# A minibinder against a response regulator receiver domain

The starting design is a small helical binder that lies across a helix of its target, a response regulator receiver domain-containing protein from Enterovirga rhinocerotis.

Target: MKSAGSPPGVLVVDDEAIIRMELAMDLGELGFDVHEAHDVTGALAAIEAHPGIVGGVFDVHLNGDLTGYDLVRIVREKQPFFAVIMITGSGFLPPPGFDEQVLLSPKPVDSRRIALTMSAKLGLPDVA

Starting binder: SNKSIPEYLEIIKAVDDKRYAILHFSGYSRAYIELLKVLAEDKDNTEEIRELAKERLKEIANQ

The predicted pose of the binder on its target:
């Protein structure tokens, strides 16, 4: 049975709408308040607008000049313990000087496993 | 904020060439199962898509 309080917020950032949908469905099933963005600008706006967002699933490859790794660094400046799972393609390594601790999840996306991992990271009980 | 089934259907309609990807989602969320039921009966889908949605529902039921 879920708590009567506000559920923890998680943010899904991926430029592919169908991947975002899959992740959002599985995270929502576990009780998260799910937010979505398709690029770094939208992700930062969502985090600013919704202080309840405490974790995220970020695709490494995002359109524009910034990557998911850049997003982690920016977010962690204000939320040092922001829970992060990175979705990565084969051969994508963190850039030089990247010293943030993140979990890497390879493609193809295993949305159920990612959602359960986020729940474990944020300390939510398994309610299934 | 979490999406409703009608909101998910609007996304699917906007990405016509991606309906096969939805049929192969790895999870079994209640929202996904309800979405598959709608896809299986929607006359706007091809017969192939409707049959694949039914097959996916059978696979999930056998988990």
């Amino acid at each position: 049975m879920k708590s009567a309080g506000s559920p923890p917020g998680v943010l899904v950032v991926d430029d592919e709408a169908i991947i975002r949908m899959e992740l959002a469905m599985d995270l929502g099933e576990l009780g998260f308040d799910v937010h979505e963005a398709h690029d770094v600008t939208g992700a930062l706006a969502a985090i600013e607008a919704h202080p309840g967002i405490v974790g995220g699933v970020f695709d490494v490859h995002l359109n524009g000049d910034l990557t998911g790794y850049d997003l982690v660094r920016i977010v962690r400046e204000k939320q040092p313990f922001f829970a992060v799972i990175m979705i990565t393609g084969s051969g994508f390594l963190p850039p030089p000087g990247f010293d943030e601790q993140v979990l890497l999840s390879p493609k193809p996306v295993d949305s159920r496993r990612i959602a359960l991992t986020m729940s474990a990271k944020l300390g939510l009980p398994d309610v299934a | 904020s979490n999406k409703s089934i009608p909101e998910y259907l609007e996304i699917i309609k906007a990405v016509d060439d991606k309906r096969y990807a939805i049929l192969h989602f790895s999870g079994y969320s209640r929202a996904y199962i309800e979405l598959l039921k709608v896809l299986a009966e929607d006359k706007d889908n091809t017969e192939e898509i409707r049959e694949l949605a039914k097959e996916r529902l059978k696979e999930i039921a056998n988990q």

The binder's Tyr8, Ile11, Ile12, Phe25, Tyr32 and Leu35 cover target Met21 and Met25, while its second helix leans on target Ile18. Binder Ser26 and Arg30 make polar contacts with target Glu22 and Glu29, and the binder's N-terminus reaches a neighboring strand.

All structures and binding outcomes here are computed, and none is measured. Each mutant is compared with the template, the best design so far.

## The methionine patch and its edges

The first mutant changes alanine 31 to proline in the binder's third helix, where alanine grazes target Met25 and Glu29. It ranks worse. Proline rests against Met25, but binder Tyr32 loses that methionine, and binder Lys18 and Ile22 lose target Ile18. The rigid ring may alter how the binder sits.

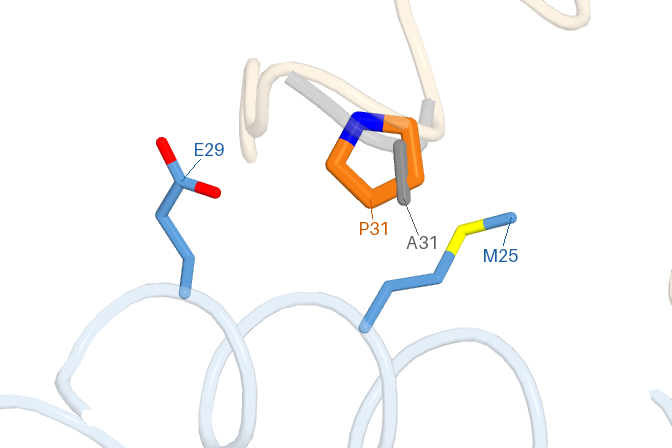
Alanine 31 to proline near Met25 and Glu29, with the old side chain gray, the new one orange and target residues blue. Only one of the repeated predictions is pictured each time, with dashes for its possible hydrogen bonds; the text follows the consensus of the predictions, so the two can differ.

Next is phenylalanine 25 to leucine, at a loop residue spanning target Ile18, Met21, Glu22 and Met25. Predicted affinity is lower. Leucine keeps Ile18 and Glu22 but reaches neither methionine, and binder Ser26 loses its hydrogen bond to the target Ser111 backbone. The broad ring seems necessary to bridge this surface.

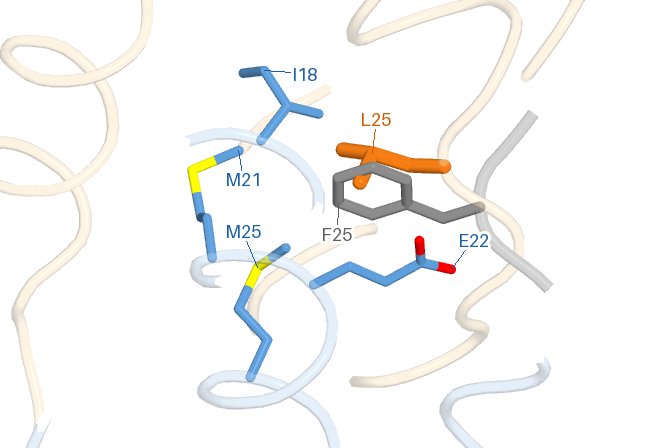
Phenylalanine 25 to leucine, with target Ile18, Met21, Glu22 and Met25.

Tyrosine 8 to glutamate replaces a first-helix ring lying over target Met21 and Met25. The change is predicted to impair binding severely, and no reliable binding arrangement emerges. A carboxylate is costly to bury against nonpolar side chains.

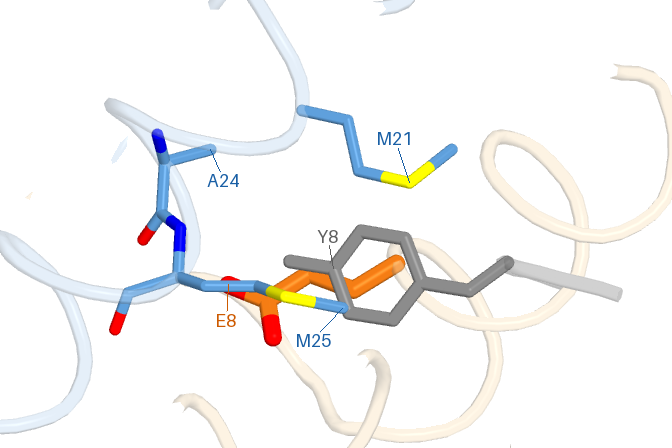
Tyrosine 8 to glutamate, overlaid on the template's pose, with target Met21, Ala24 and Met25.

Lysine 3 to aspartate alters the N-terminal residue that forms a salt bridge with target Glu36. It ranks far worse. Aspartate finds no stable partner, and binder Asn2 lets go of target Phe32 and Val34. Reversing the charge probably releases this end from the strand.

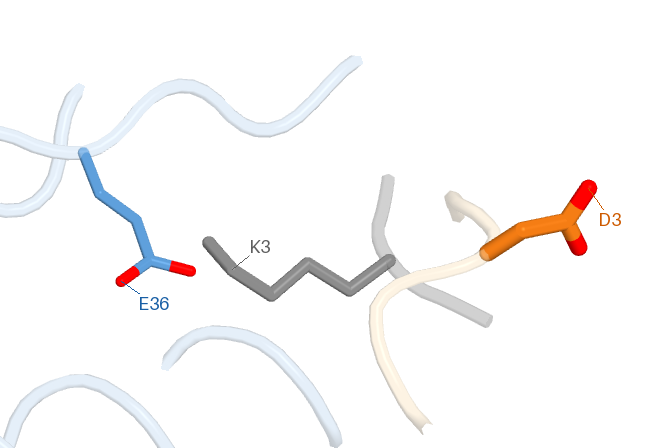
Lysine 3 to aspartate, with target Glu36.

Tyrosine 8 to glycine removes the side chain over the two target methionines altogether. The calculation strongly disfavors it and cannot place the binder with confidence. Since glycine adds no charge, losing the ring may be the problem both replacements share, though glycine can also weaken a helix.

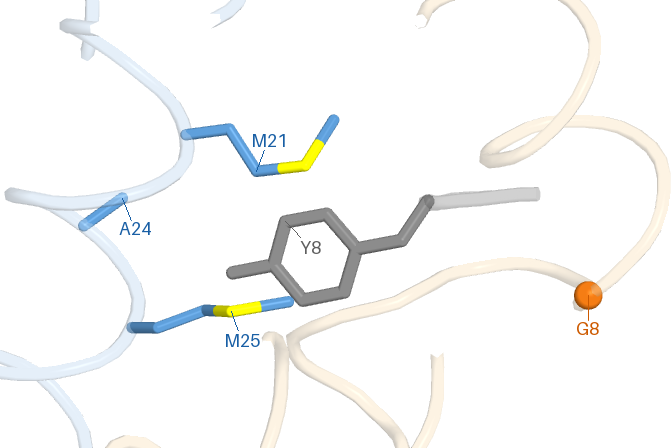
Tyrosine 8 to glycine, overlaid on the template's pose, with target Met21, Ala24 and Met25.

## The loop and third helix

Arginine 30 to glutamate changes a residue that holds target Glu29 through side-chain packing, a salt bridge and a backbone hydrogen bond. Predicted affinity drops. Of these, only the backbone bond survives, and two negative charges now sit close together, presumably repelling each other.

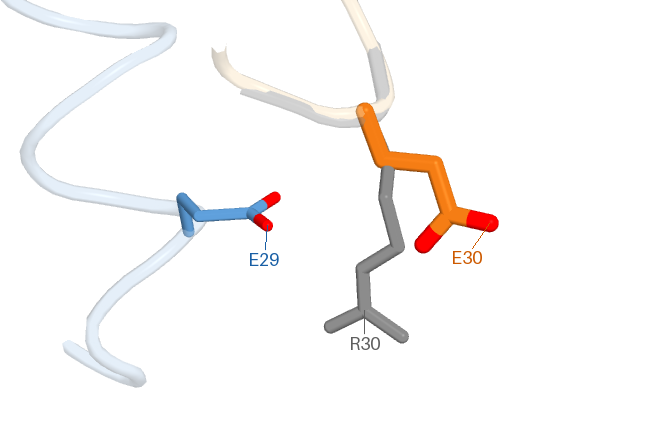
Arginine 30 to glutamate, with target Glu29.

Tyrosine 32 to asparagine swaps out a third-helix ring resting on target Met25. This mutant ranks much worse, and its placement is uncertain. A short polar amide is probably poor cover for methionine.

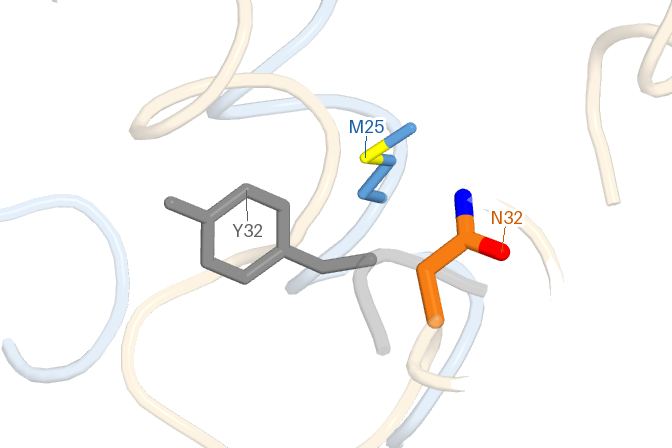
Tyrosine 32 to asparagine, overlaid on the template's pose, with target Met25.

Tyrosine 28 to asparagine affects a loop residue that only brushes target Asp26. It is predicted to improve binding and becomes the template. Asparagine's contact is just as faint, so contacts do not explain the gain. It may suit the loop's shape better.

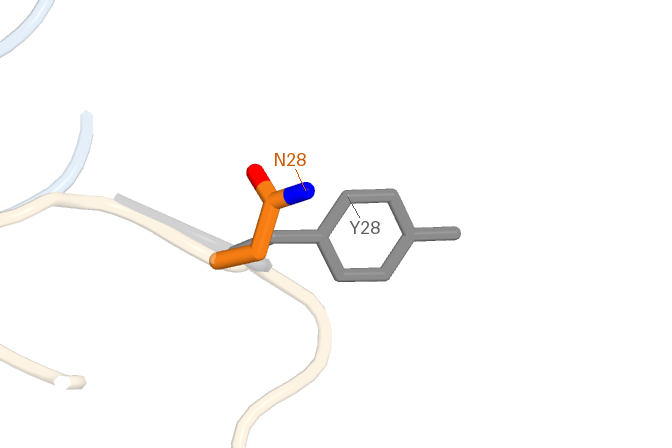
Tyrosine 28 to asparagine, with no target residue close enough to draw.

## Around Met21, Met25 and Glu29

Isoleucine 12 to valine trims a residue that, in this template, just grazes target Met21. Predicted affinity is much lower. Valine actually settles against Met21 and binder Ser1 gains a hydrogen bond to target Asp33, while binder Ile22 loses target Ile18. These shifts do not readily explain so large a drop.

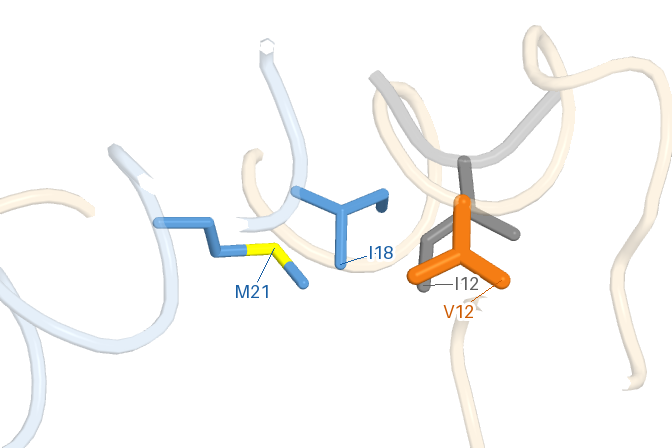
Isoleucine 12 to valine, with target Ile18 and Met21.

Serine 29 to histidine enlarges a loop residue tucked against target Glu29. The calculation strongly disfavors it. Histidine touches target Met25 and Glu29 and hydrogen-bonds to the Met25 backbone, but binder Arg30 loses its packing and backbone bond with Glu29. The ring appears to gain contacts at its neighbor's expense.

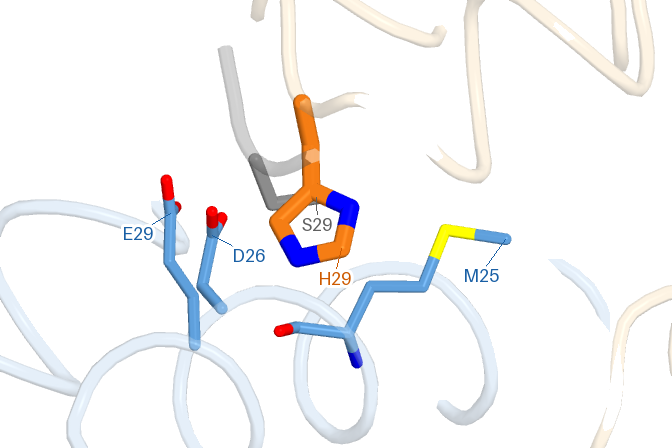
Serine 29 to histidine, with target Met25, Asp26 and Glu29.

Arginine 30 to lysine keeps the positive charge at the salt bridge with target Glu29. It ranks worse. The backbone bond and packing remain, but the salt bridge goes, suggesting that arginine's reach and shape matter along with its charge.

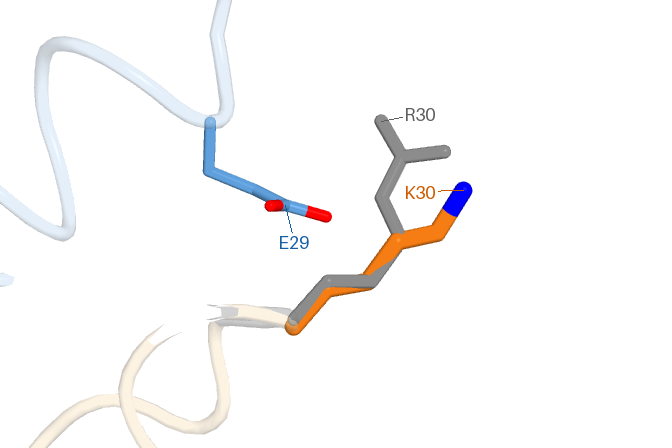
Arginine 30 to lysine, with target Glu29.

Leucine 35 to lysine replaces a third-helix contact with target Met25. It is predicted to impair binding greatly, leaving no dependable model of the complex. A charged group likely fits poorly in this nonpolar cluster.

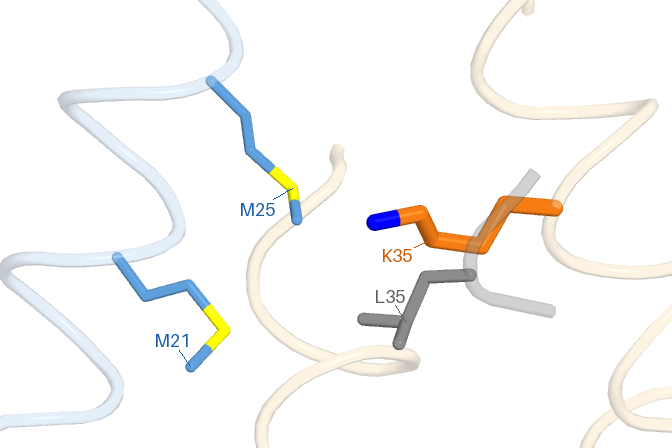
Leucine 35 to lysine, overlaid on the template's pose, with target Met21 and Met25.

## The strand and the hydrophobic face

Asparagine 2 to serine shortens a residue that lies against target Val34 and hydrogen-bonds to its backbone. Predicted affinity falls sharply, and the binder has no convincing position. Serine may be too short to reach the strand.

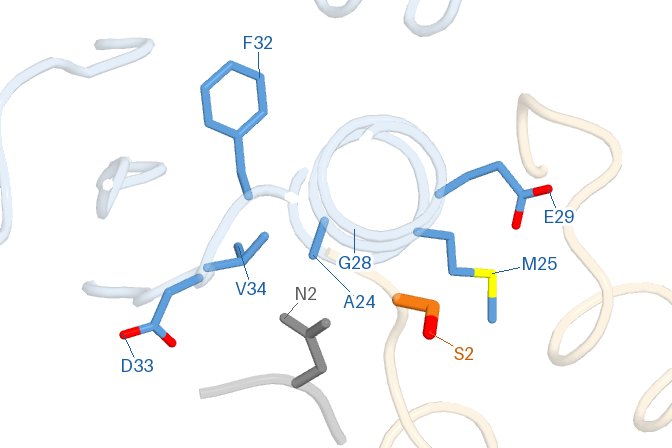
Asparagine 2 to serine, overlaid on the template's pose, with nearby target residues including Phe32, Asp33 and Val34.

Alanine 21 to glycine removes a second-helix methyl group that skims target Ile18. The mutant ranks far worse and cannot be placed reliably. With so little direct contact at stake, a less stable helix is a plausible cause.

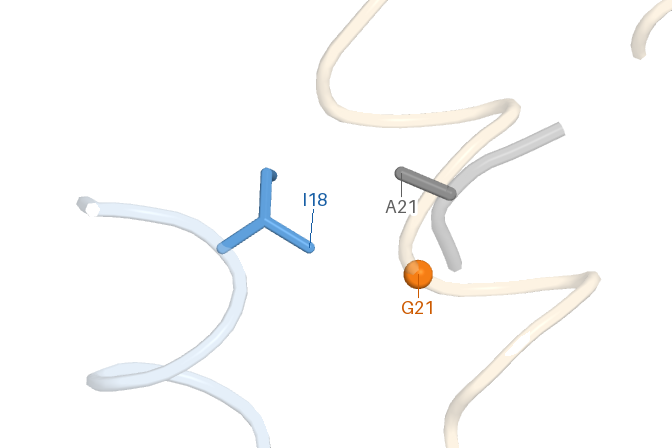
Alanine 21 to glycine, overlaid on the template's pose, with target Ile18.

Leucine 35 to tyrosine puts an aromatic ring where leucine meets target Met25. It is strongly disfavored by the calculation, again without a trustworthy arrangement. Taken with the lysine result, this suggests the site needs a compact nonpolar side chain.

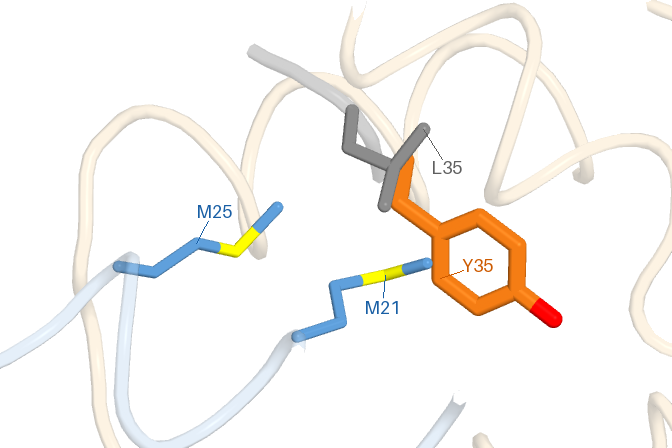
Leucine 35 to tyrosine, overlaid on the template's pose, with target Met21 and Met25.

## The loop, second helix and N-terminus

Alanine 31 to proline returns, now alongside Asn28, with the alanine lightly touching target Met25. It ranks better and becomes the template. Proline only grazes target Met25 and Glu29, but binder Ile11 gains target Ala17, and binder Ile12 and Asp17 gain target Ile18. Binder Asn2 loses target Val34, and binder Ile22 loses Ile18. The same change ranked worse with Tyr28, so its effect appears to depend on the neighboring loop.

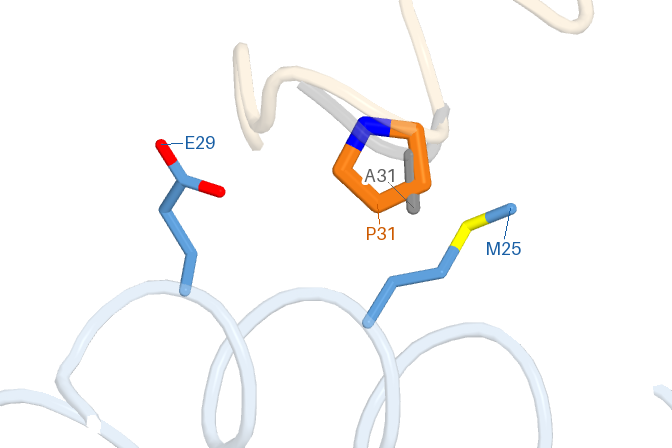
Alanine 31 to proline in the Asn28 template, with target Met25 and Glu29.

Serine 29 to threonine adds a methyl group to the residue against target Glu29. Predicted affinity is far lower. That contact persists and the binder's N-terminus gains hydrogen bonds, but binder Ile12, Asp17 and Phe25 all lose target Ile18. As with histidine, extra bulk here seems to disturb contacts elsewhere.

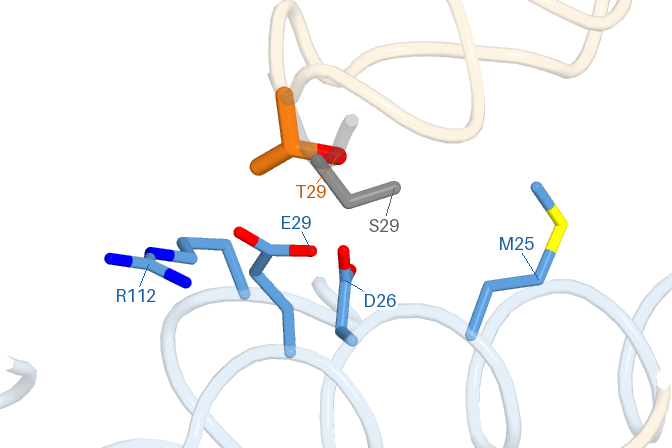
Serine 29 to threonine, with target Met25, Asp26, Glu29 and Arg112.

Alanine 21 to serine adds a hydroxyl at the faint contact with target Ile18. It is predicted to impair binding substantially. The binder shifts, with Asn2 regaining the strand, Ile11 leaving target Ala17 and Met21, and Ile12 leaving target Ile18. Serine, like glycine, favors helices less than alanine does, which could explain both results.

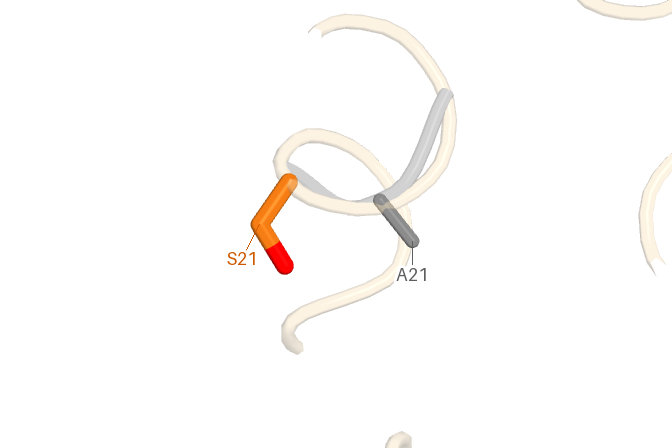
Serine replacing alanine 21, with the old binder overlaid on the new pose and no target residue close enough to draw.

Serine 1 to proline changes the terminal residue, which hydrogen-bonds to target Asp33. Predicted affinity is about the same, and the template stays. Proline merely brushes target Asp33 and Val34, and binder Asp17 loses target Ile18. The terminal hydrogen bond seems to contribute little.

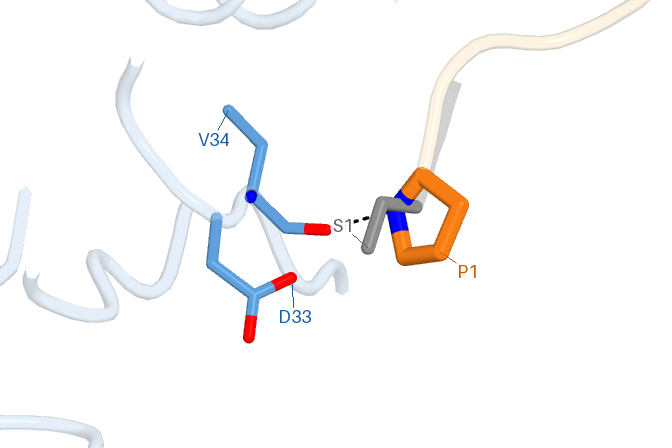
Serine 1 to proline, with target Asp33 and Val34.

## What this target wants

The best design carries tyrosine 28 to asparagine and alanine 31 to proline. It ranks far better than the start, with a confidently predicted interface.

Final binder: SNKSIPEYLEIIKAVDDKRYAILHFSGNSRPYIELLKVLAEDKDNTEEIRELAKERLKEIANQ

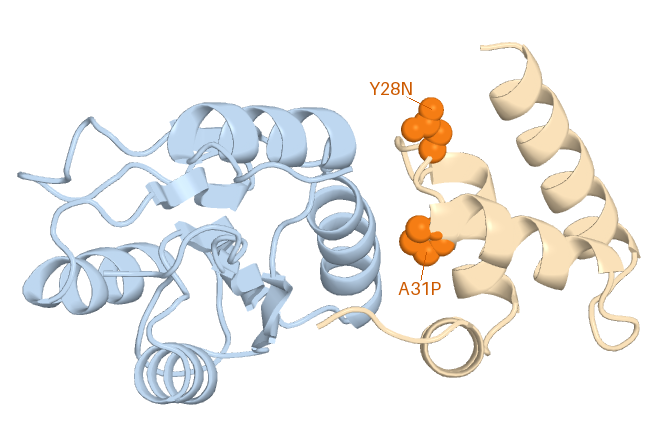
The final complex, with the target pale blue, the binder pale orange and the changed side chains as orange spheres.

The predictions favor broad hydrophobic cover over target Ile18, Met21 and Met25. That means aromatic rings at binder positions 8, 25 and 32, supported by Ile11 and Ile12. Leucine is preferred at 35, although it makes no clear target contact in the final model.

At the acidic edges, they favor binder Lys3 facing target Glu36 and binder Arg30 beside target Glu29, even though the latter salt bridge is absent from the final model. Binder Ser26 hydrogen-bonds to target Glu22 and the backbone of Ser111 and Arg112. Asparagine is preferred over serine at binder position 2, at least while it touches the strand.

Residues with little contact matter too. The calculation favors alanine at binder position 21, a small serine at 29, and asparagine at 28, with proline at 31 helping only alongside that asparagine. It disfavors shrinking the hydrophobic side chains, putting charge against the methionines, facing target glutamates with acids, and crowding the loop.